User: The target is a sensor of blue light using FAD, from Terriglobus. How does this minibinder sit on it?

Target: MEYRLIYCSRNRIEGSEQQIAEEIEKILISSRRNNEQHNITGALLFNGLAFAQVLEGPRAAVEAIYATICEDNRNSHNVLLETGDIAKRDFARWSMAYSGPDSNGHLYEHLKLADVETDGAGVAKRVLDLLKSVVHAHV

Starting design: SDRRFKKILVLFILLAGSEADPADRRLAEEMFDRLEEIYDRQKSGEEDDDFLAKAEALFREYEEARRRRRRRRRRRR

This is the structural model for those sequences.
């Protein structure tokens, strides 16, 4: 039984674009190490203002990492979009795939206000699709 | 409801953060700050049953401004 969690949050890392990129790299290094140790996989998308992330793995480990993320002052206004048991991981090959601001701007053009009103599949499904496109770019 | 408002926040910050043009990004940051203020007031117990309408109006305002800027950039090129 695998567990999946999807969230979005506001970036609170300050500084020049270079300073922010350096801090993001530190986050990726520590996240990949921790995820490997705890059997967690996923993807992180950052567009300069927002983080979107999916985490898959053992429920206790995923919930513990999310609690840490919510206390991390490098982000705020965390919005939990989806949690639940999944039969199979979609991100099993990556301890943390990543897409940054230089490569993902066009991916957002399909997000619409109407997605808020969609039963069950709305915003969470759109964000999951965005995160899946991060790993599809590795072909 | 609170769930719908959170989804509007997610859509807005994802769309706003995707802007390549610095002027559009600054506008998006300003609009997102206004959305966060509305959300924080609701969480602090200030009753306002139309906060979803306010959030939707801000999101539409942003979409309209972005479309107008995109048209201007294409015409200049």
């Amino acid at each position: 039984m695998e567990y999946r969690l999807i969230y979005c949050s506001r970036n609170r890392i300050e500084g020049s674009e270079q300073q922010i990129a350096e801090e993001i790299e530190k986050i990726l290094i520590s996240s990949r190490r921790n995820n490997e140790q705890h059997n967690i996989t996923g993807a992180l998308l950052f567009n300069g203002l927002a983080f979107a992330q999916v985490l898959e793995g053992p429920r206790a480990a995923v919930e513990a990492i999310y609690a840490t993320i919510c206390e991390d002052n490098r982000n705020s206004h965390n919005v939990l979009l989806e949690t639940g048991d999944i039969a199979k991981r979609d991100f099993a090959r990556w301890s943390m795939a990543y897409s940054g601001p230089d490569s993902n701007g066009h991916l957002y053009e399909h997000l619409k206000l109407a997605d808020v009103e969609t039963d069950g599949a709305g915003v969470a499904k759109r964000v999951l699709d965005l995160l899946k496109s991060v790993v599809h770019a590795h072909v | 409801s609170d769930r719908r408002f959170k989804k509007i926040l997610v859509l807005f910050i994802l769309l706003a953060g995707s802007e390549a043009d610095p002027a559009d990004r600054r506008l998006a940051e300003e609009m997102f700050d206004r959305l966060e203020e509305i959300y924080d007031r609701q969480k602090s117990g200030e009753e306002d049953d139309d906060f979803l309408a306010k959030a939707e109006a801000l999101f539409r305002e942003y979409e309209e401004a972005r479309r107008r800027r995109r048209r201007r950039r294409r015409r200049r090129r």

Expert: Helix 1 lays V10, L11, I13 and L14 across the target's strands and nearby loop and helix residues. Helix 2 offers D33 and E36 to the target's R10, while helix 3 touches its L113. These structures and all effects on binding are computed estimates, presumably reasonable, but not measurements.

User: What does K7E do to the binder?

Expert: K7 rests against the target's V116 and V123. Reversing its charge leaves the ranking about level, so K7 stays. Glutamate still reaches V123, suggesting that the side chain's carbon stem matters more than its charge.

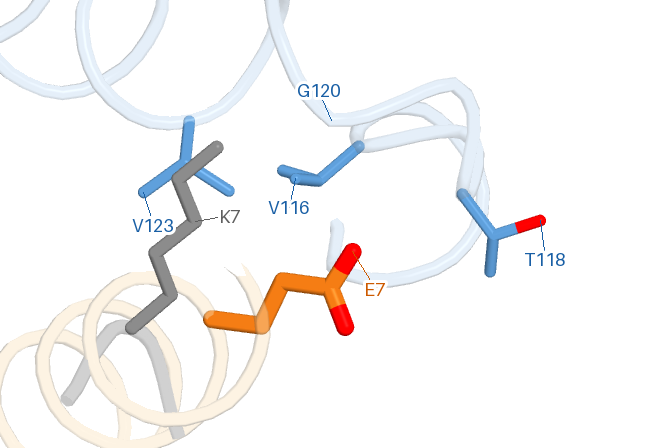
K7E near the target's V116 and V123, with the old side chain gray, the new one orange and target residues blue. Throughout, dashed lines are the polar contacts of just the one model drawn; only those that persist from model to model count as bonds in the text.

User: And F32E?

Expert: F32 lies against the target's R10. This version ranks worse and is dropped. No reliable pose emerges, so the cause is uncertain, though a charge may suit this spot less than a nonpolar group.

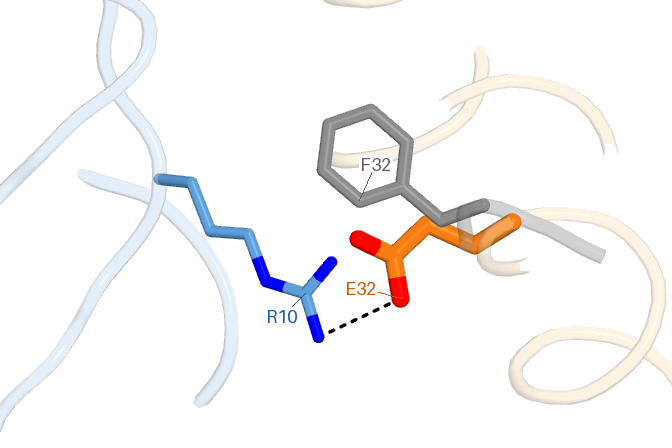
F32E beside the target's R10.

User: What about E36R?

Expert: E36 forms salt bridges with the target's R10 and R12 and a hydrogen bond with H77. The variant is expected to be a weaker binder, so E36 stays. Its placement is uncertain, but arginine would plausibly repel the target's arginines.

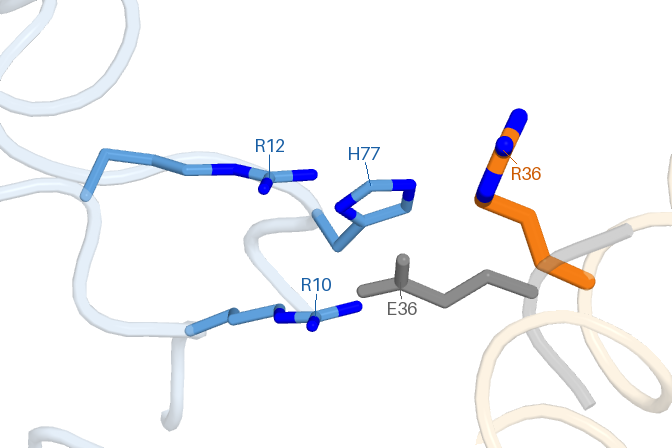
E36R with the target's R10, R12 and H77.

User: Suppose I13W, L15F and F32A come together?

Expert: I13 touches the target's R10, L49 and A50, L15 touches L111, and F32 touches R10. The trio ranks far better and becomes the best design so far. W13 keeps the old contacts, adds C8, S9, H77 and V79, and hydrogen-bonds through its backbone to N47. F15 only grazes the target, and A32 meets L49. The broad indole ring probably helps by covering the strands, though this step cannot apportion credit.

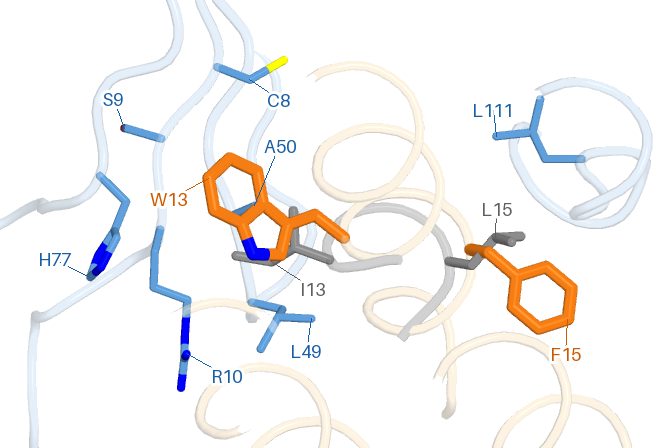
I13W and L15F with target residues including C8, R10, H77 and L111.

User: From there, E63R?

Expert: E63 hydrogen-bonds to the backbone of the target's L113. The ranking hardly moves, and the change is not kept. Arginine leans on L113 instead, perhaps an even trade.

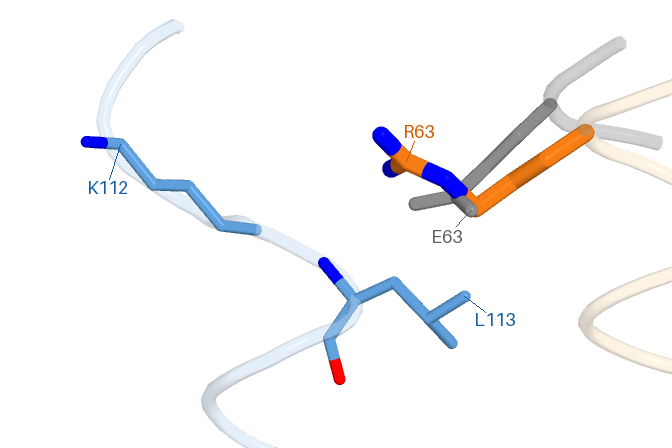
E63R near the target's K112 and L113.

User: How about R4E?

Expert: R4 just brushes the target's V116. The result ranks about the same, so R4 remains. Glutamate makes no lasting contact, but there was apparently little to lose.

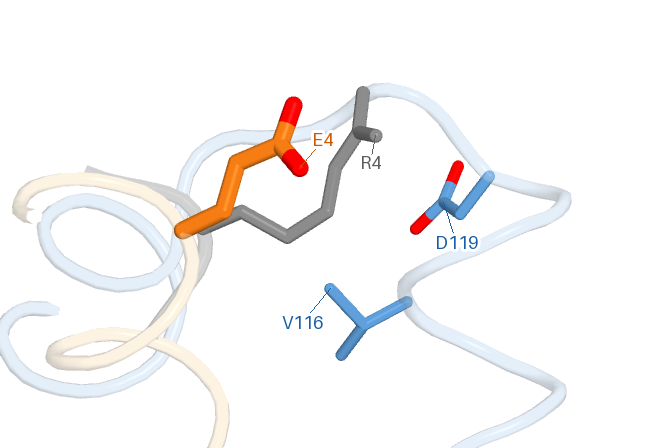
R4E near the target's V116 and D119.

User: And R3E, R4W and L9E together?

Expert: The old residues only skim the target's D119, V116 and V79, respectively. A much weaker binder is expected, and the set is discarded. E3 and W4 make marginal contacts, E9 has no steady one, and the binder's K7, V10 and W13 lose some of theirs. Helix 1 may sit less well, but no single change can be blamed.

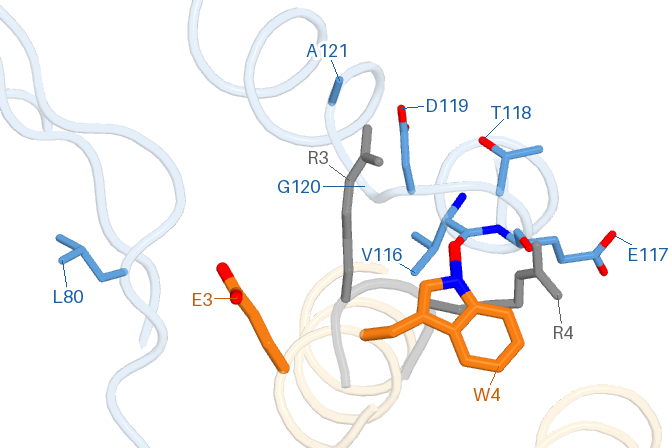
R4W and R3E near the target's L80, T118, D119 and G120.

User: What happens with W13V alone?

Expert: W13 spans the target's strands and reaches H77. Valine ranks far worse, so tryptophan stays. V13 touches only L49 and A50, and the binder shifts. This isolated change supports the idea that the large ring anchors the interface.

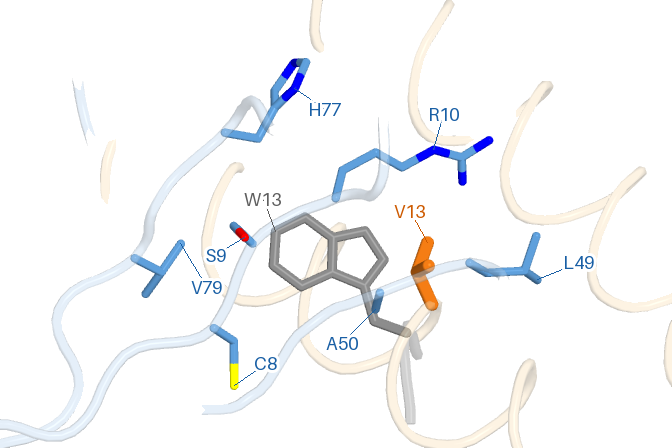
W13V with the target's C8, R10, L49, A50, H77 and V79.

User: Then W13Y with E36S?

Expert: W13 covers that same patch, and E36 pairs with the target's R10 and R12. This combination ranks much worse and is set aside. Tyrosine hydrogen-bonds to the H77 backbone but misses L49 and V79, while serine forms neither salt bridge. Either loss could contribute.

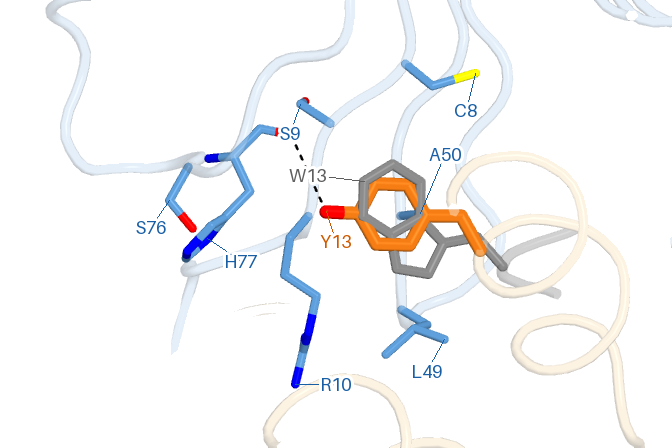
W13Y with the target's C8, R10, A50 and H77.

User: What of L11M, A28M and A32L?

Expert: L11 contacts the target's D115, V116 and V123, A32 meets L49, and A28 grazes it. Together the changes rank worse, and none is kept. M11 trades D115 for L111, M28 adds little, and L32 gains R10. The binder's W13 loses L49, so the added bulk may disturb its fit.

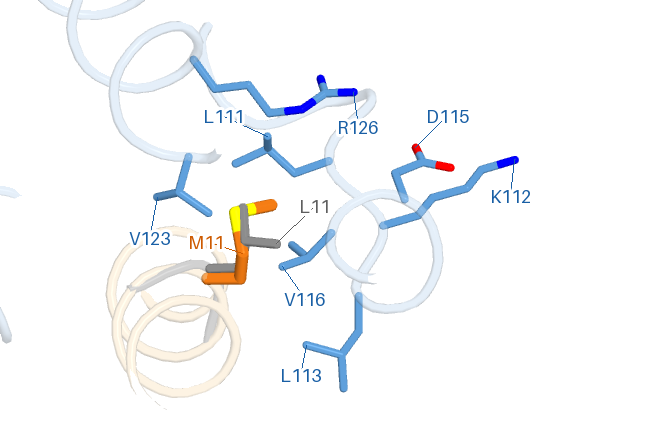
L11M among the target's L111, D115, V116 and V123.

User: How does D33Q fare?

Expert: D33 makes salt bridges to the target's R10 and R12. The ranking is essentially unchanged, and D33 is retained. Glutamine scarcely reaches either arginine, so these bridges seem dispensable, perhaps because the binder's E36 pairs with both.

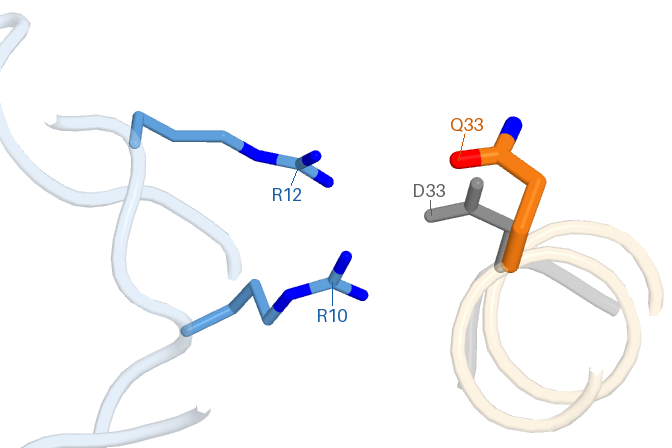
D33Q facing the target's R10 and R12.

User: And F15N with R25I?

Expert: F15 lightly touches the target's Y108 and L111, and R25 forms a salt bridge with its E17. The pair ranks about equally and is not adopted. N15 hydrogen-bonds to the L111 backbone, while I25 has no steady partner. Neither old side chain looks essential, although gains and losses could cancel.

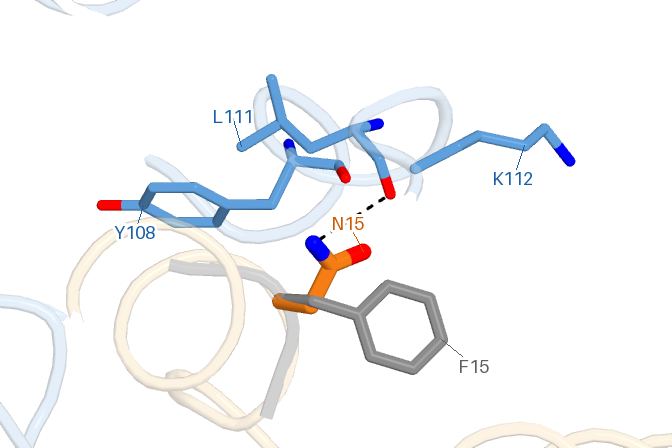
F15N near the target's Y108, L111 and K112.

User: What about S18K and E36N?

Expert: S18 sits against the target's G105 and Y108, while E36 holds the two arginines. The prediction is for a weaker binder, so both are dropped. K18 keeps only Y108 and N36 only H77. Losing the charge pairing is a plausible cause, though it is not isolated here.

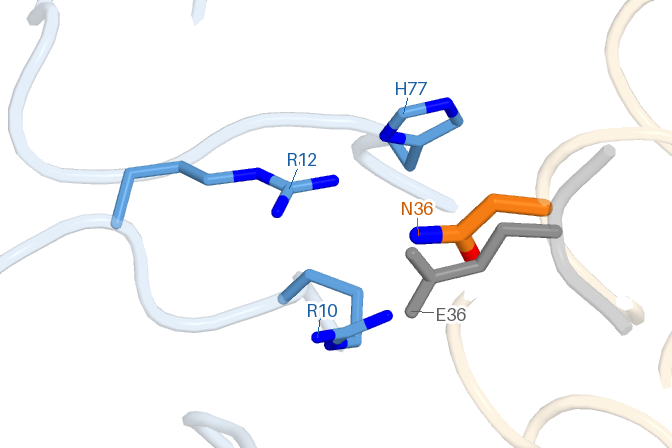
E36N with the target's R10, R12 and H77.

User: E19D plus F59W?

Expert: E19, in a loop, has no steady target contact, and F59 rests on the target's L113. This is expected to be a stronger binder and is now the best design so far. D19 stays free and W59 still meets L113, but the binder's L14 gains C8, A52 and V127 while leaving Y108. Helix 1 may settle more snugly, though which change causes that is unclear.

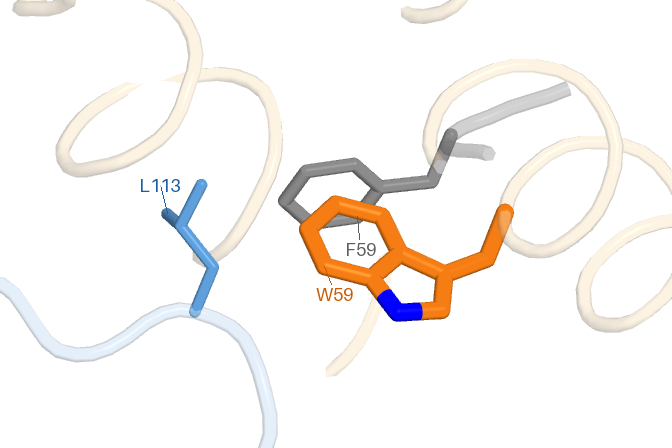
F59W beside the target's L113.

User: Building on that, K6V, E36L and E63D?

Expert: K6 touches the target's V79, E36 bridges to R10 and R12, and E63 now has no steady partner. The set ranks worse and is left behind. V6 keeps V79 and D63 stays free. L36 lies against R10 and H77 but cannot form salt bridges, again suggesting that charge matters there.

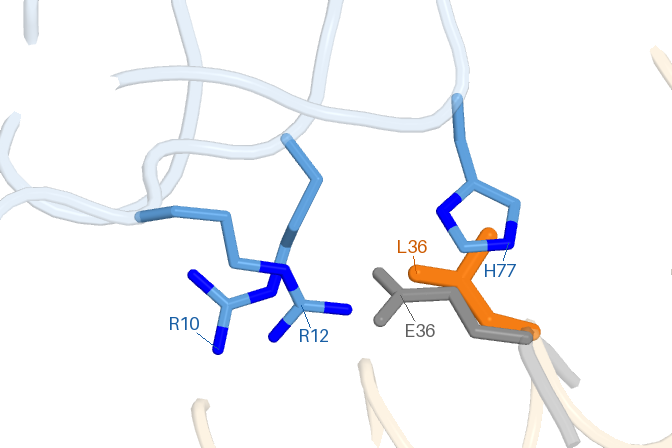
E36L with the target's R10, R12 and H77.

User: And G17L, A32L and E36D?

Expert: G17 is in slight contact with the target's N47 and L49, A32 brushes R10, and E36 has its salt bridges. These rank far worse and are not kept. D36 preserves both bridges and the leucines add contacts, yet the binder's W13 loses S9 and L49. Crowding around the tryptophan may be responsible, or aspartate's shorter reach.

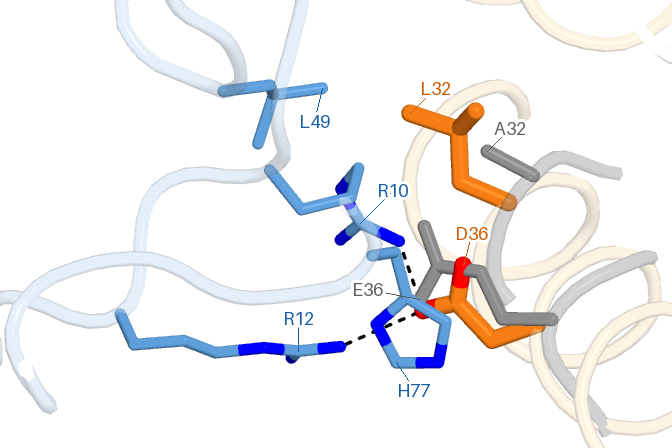
E36D and A32L with the target's R10, R12, L49 and H77.

User: What does Y39W do?

Expert: Y39 lies against the target's H77. Tryptophan ranks better, making this the best design so far. W39 touches both H77 and V79, and the binder's V10 also gains V79. The larger ring probably extends the nonpolar cover over this strand.

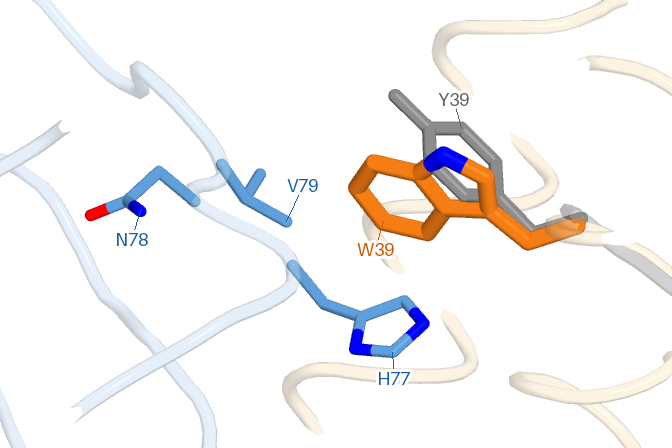
Y39W with the target's H77, N78 and V79.

User: How about L9I with R66K?

Expert: L9 has no lasting target contact, while R66 leans on the target's H110. The pair is expected to be a weaker binder and is dropped. Neither new residue holds a contact, and the binder's L14 loses C8 and A52. Either the missing H110 contact or a disturbed helix 1 could explain it.

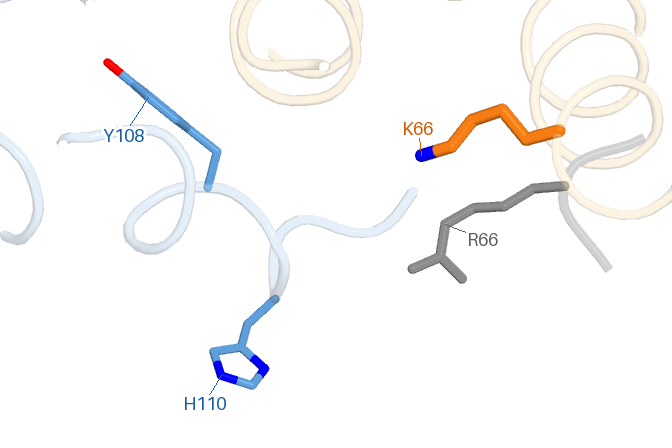
R66K near the target's Y108 and H110.

User: And V10Y, W13M and A16V?

Expert: The binder's V10 contacts the target's C8, V79 and V123, W13 covers its broad patch, and A16 grazes Y108. The variant ranks far worse and is discarded. The binder shifts, with Y10 touching only C8, M13 lying against only R10 and A50, and V16 free. Losing the indole probably hurts, and tyrosine may be too bulky at position 10.

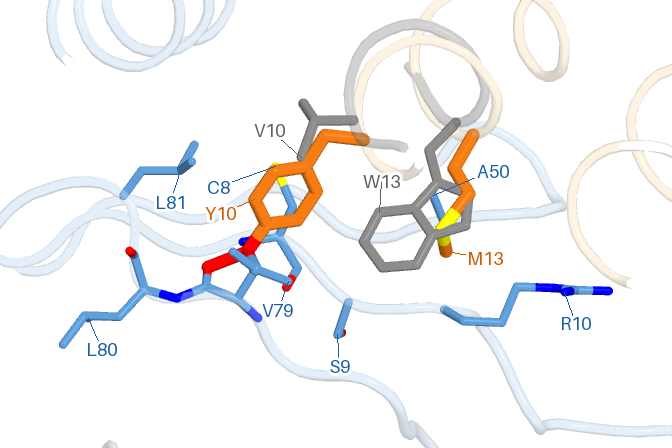
W13M and V10Y with the target's C8, R10, A50 and V79.

User: Which design is best overall?

Expert: The one carrying I13W, L15F, E19D, F32A, Y39W and F59W. Its modelled interface is confident, and it is expected to be a much stronger binder than the start.

Final design: SDRRFKKILVLFWLFAGSDADPADRRLAEEMADRLEEIWDRQKSGEEDDDFLAKAEALWREYEEARRRRRRRRRRRR

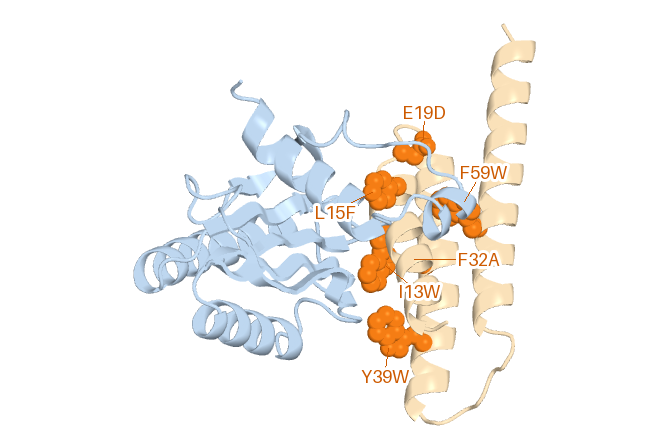
The final complex, with the target pale blue, the binder pale orange and side chains that differ from the start as orange spheres.

User: So what does this target want from a binder?

Expert: The predictions favor a nonpolar face on helix 1, centered on tryptophan at 13 over the target's strands, with the binder's V10, L11 and L14 alongside. On helix 2 they favor glutamate at 36, facing the target's R10 and R12, and tryptophan at 39, over H77 and V79. Tryptophan at 59, against the target's L113, may help, though it only appears in a paired change. Binder positions 7, 33 and 63 tolerate the swaps tried, as does 4 when changed alone.

The predictions argue against shrinking residue 13, putting a positive charge at 36, or placing glutamate at 32. More tentatively, since these come in combinations, they disfavor neutral residues or aspartate at 36, leucine at 32, and added bulk at 10 or 17.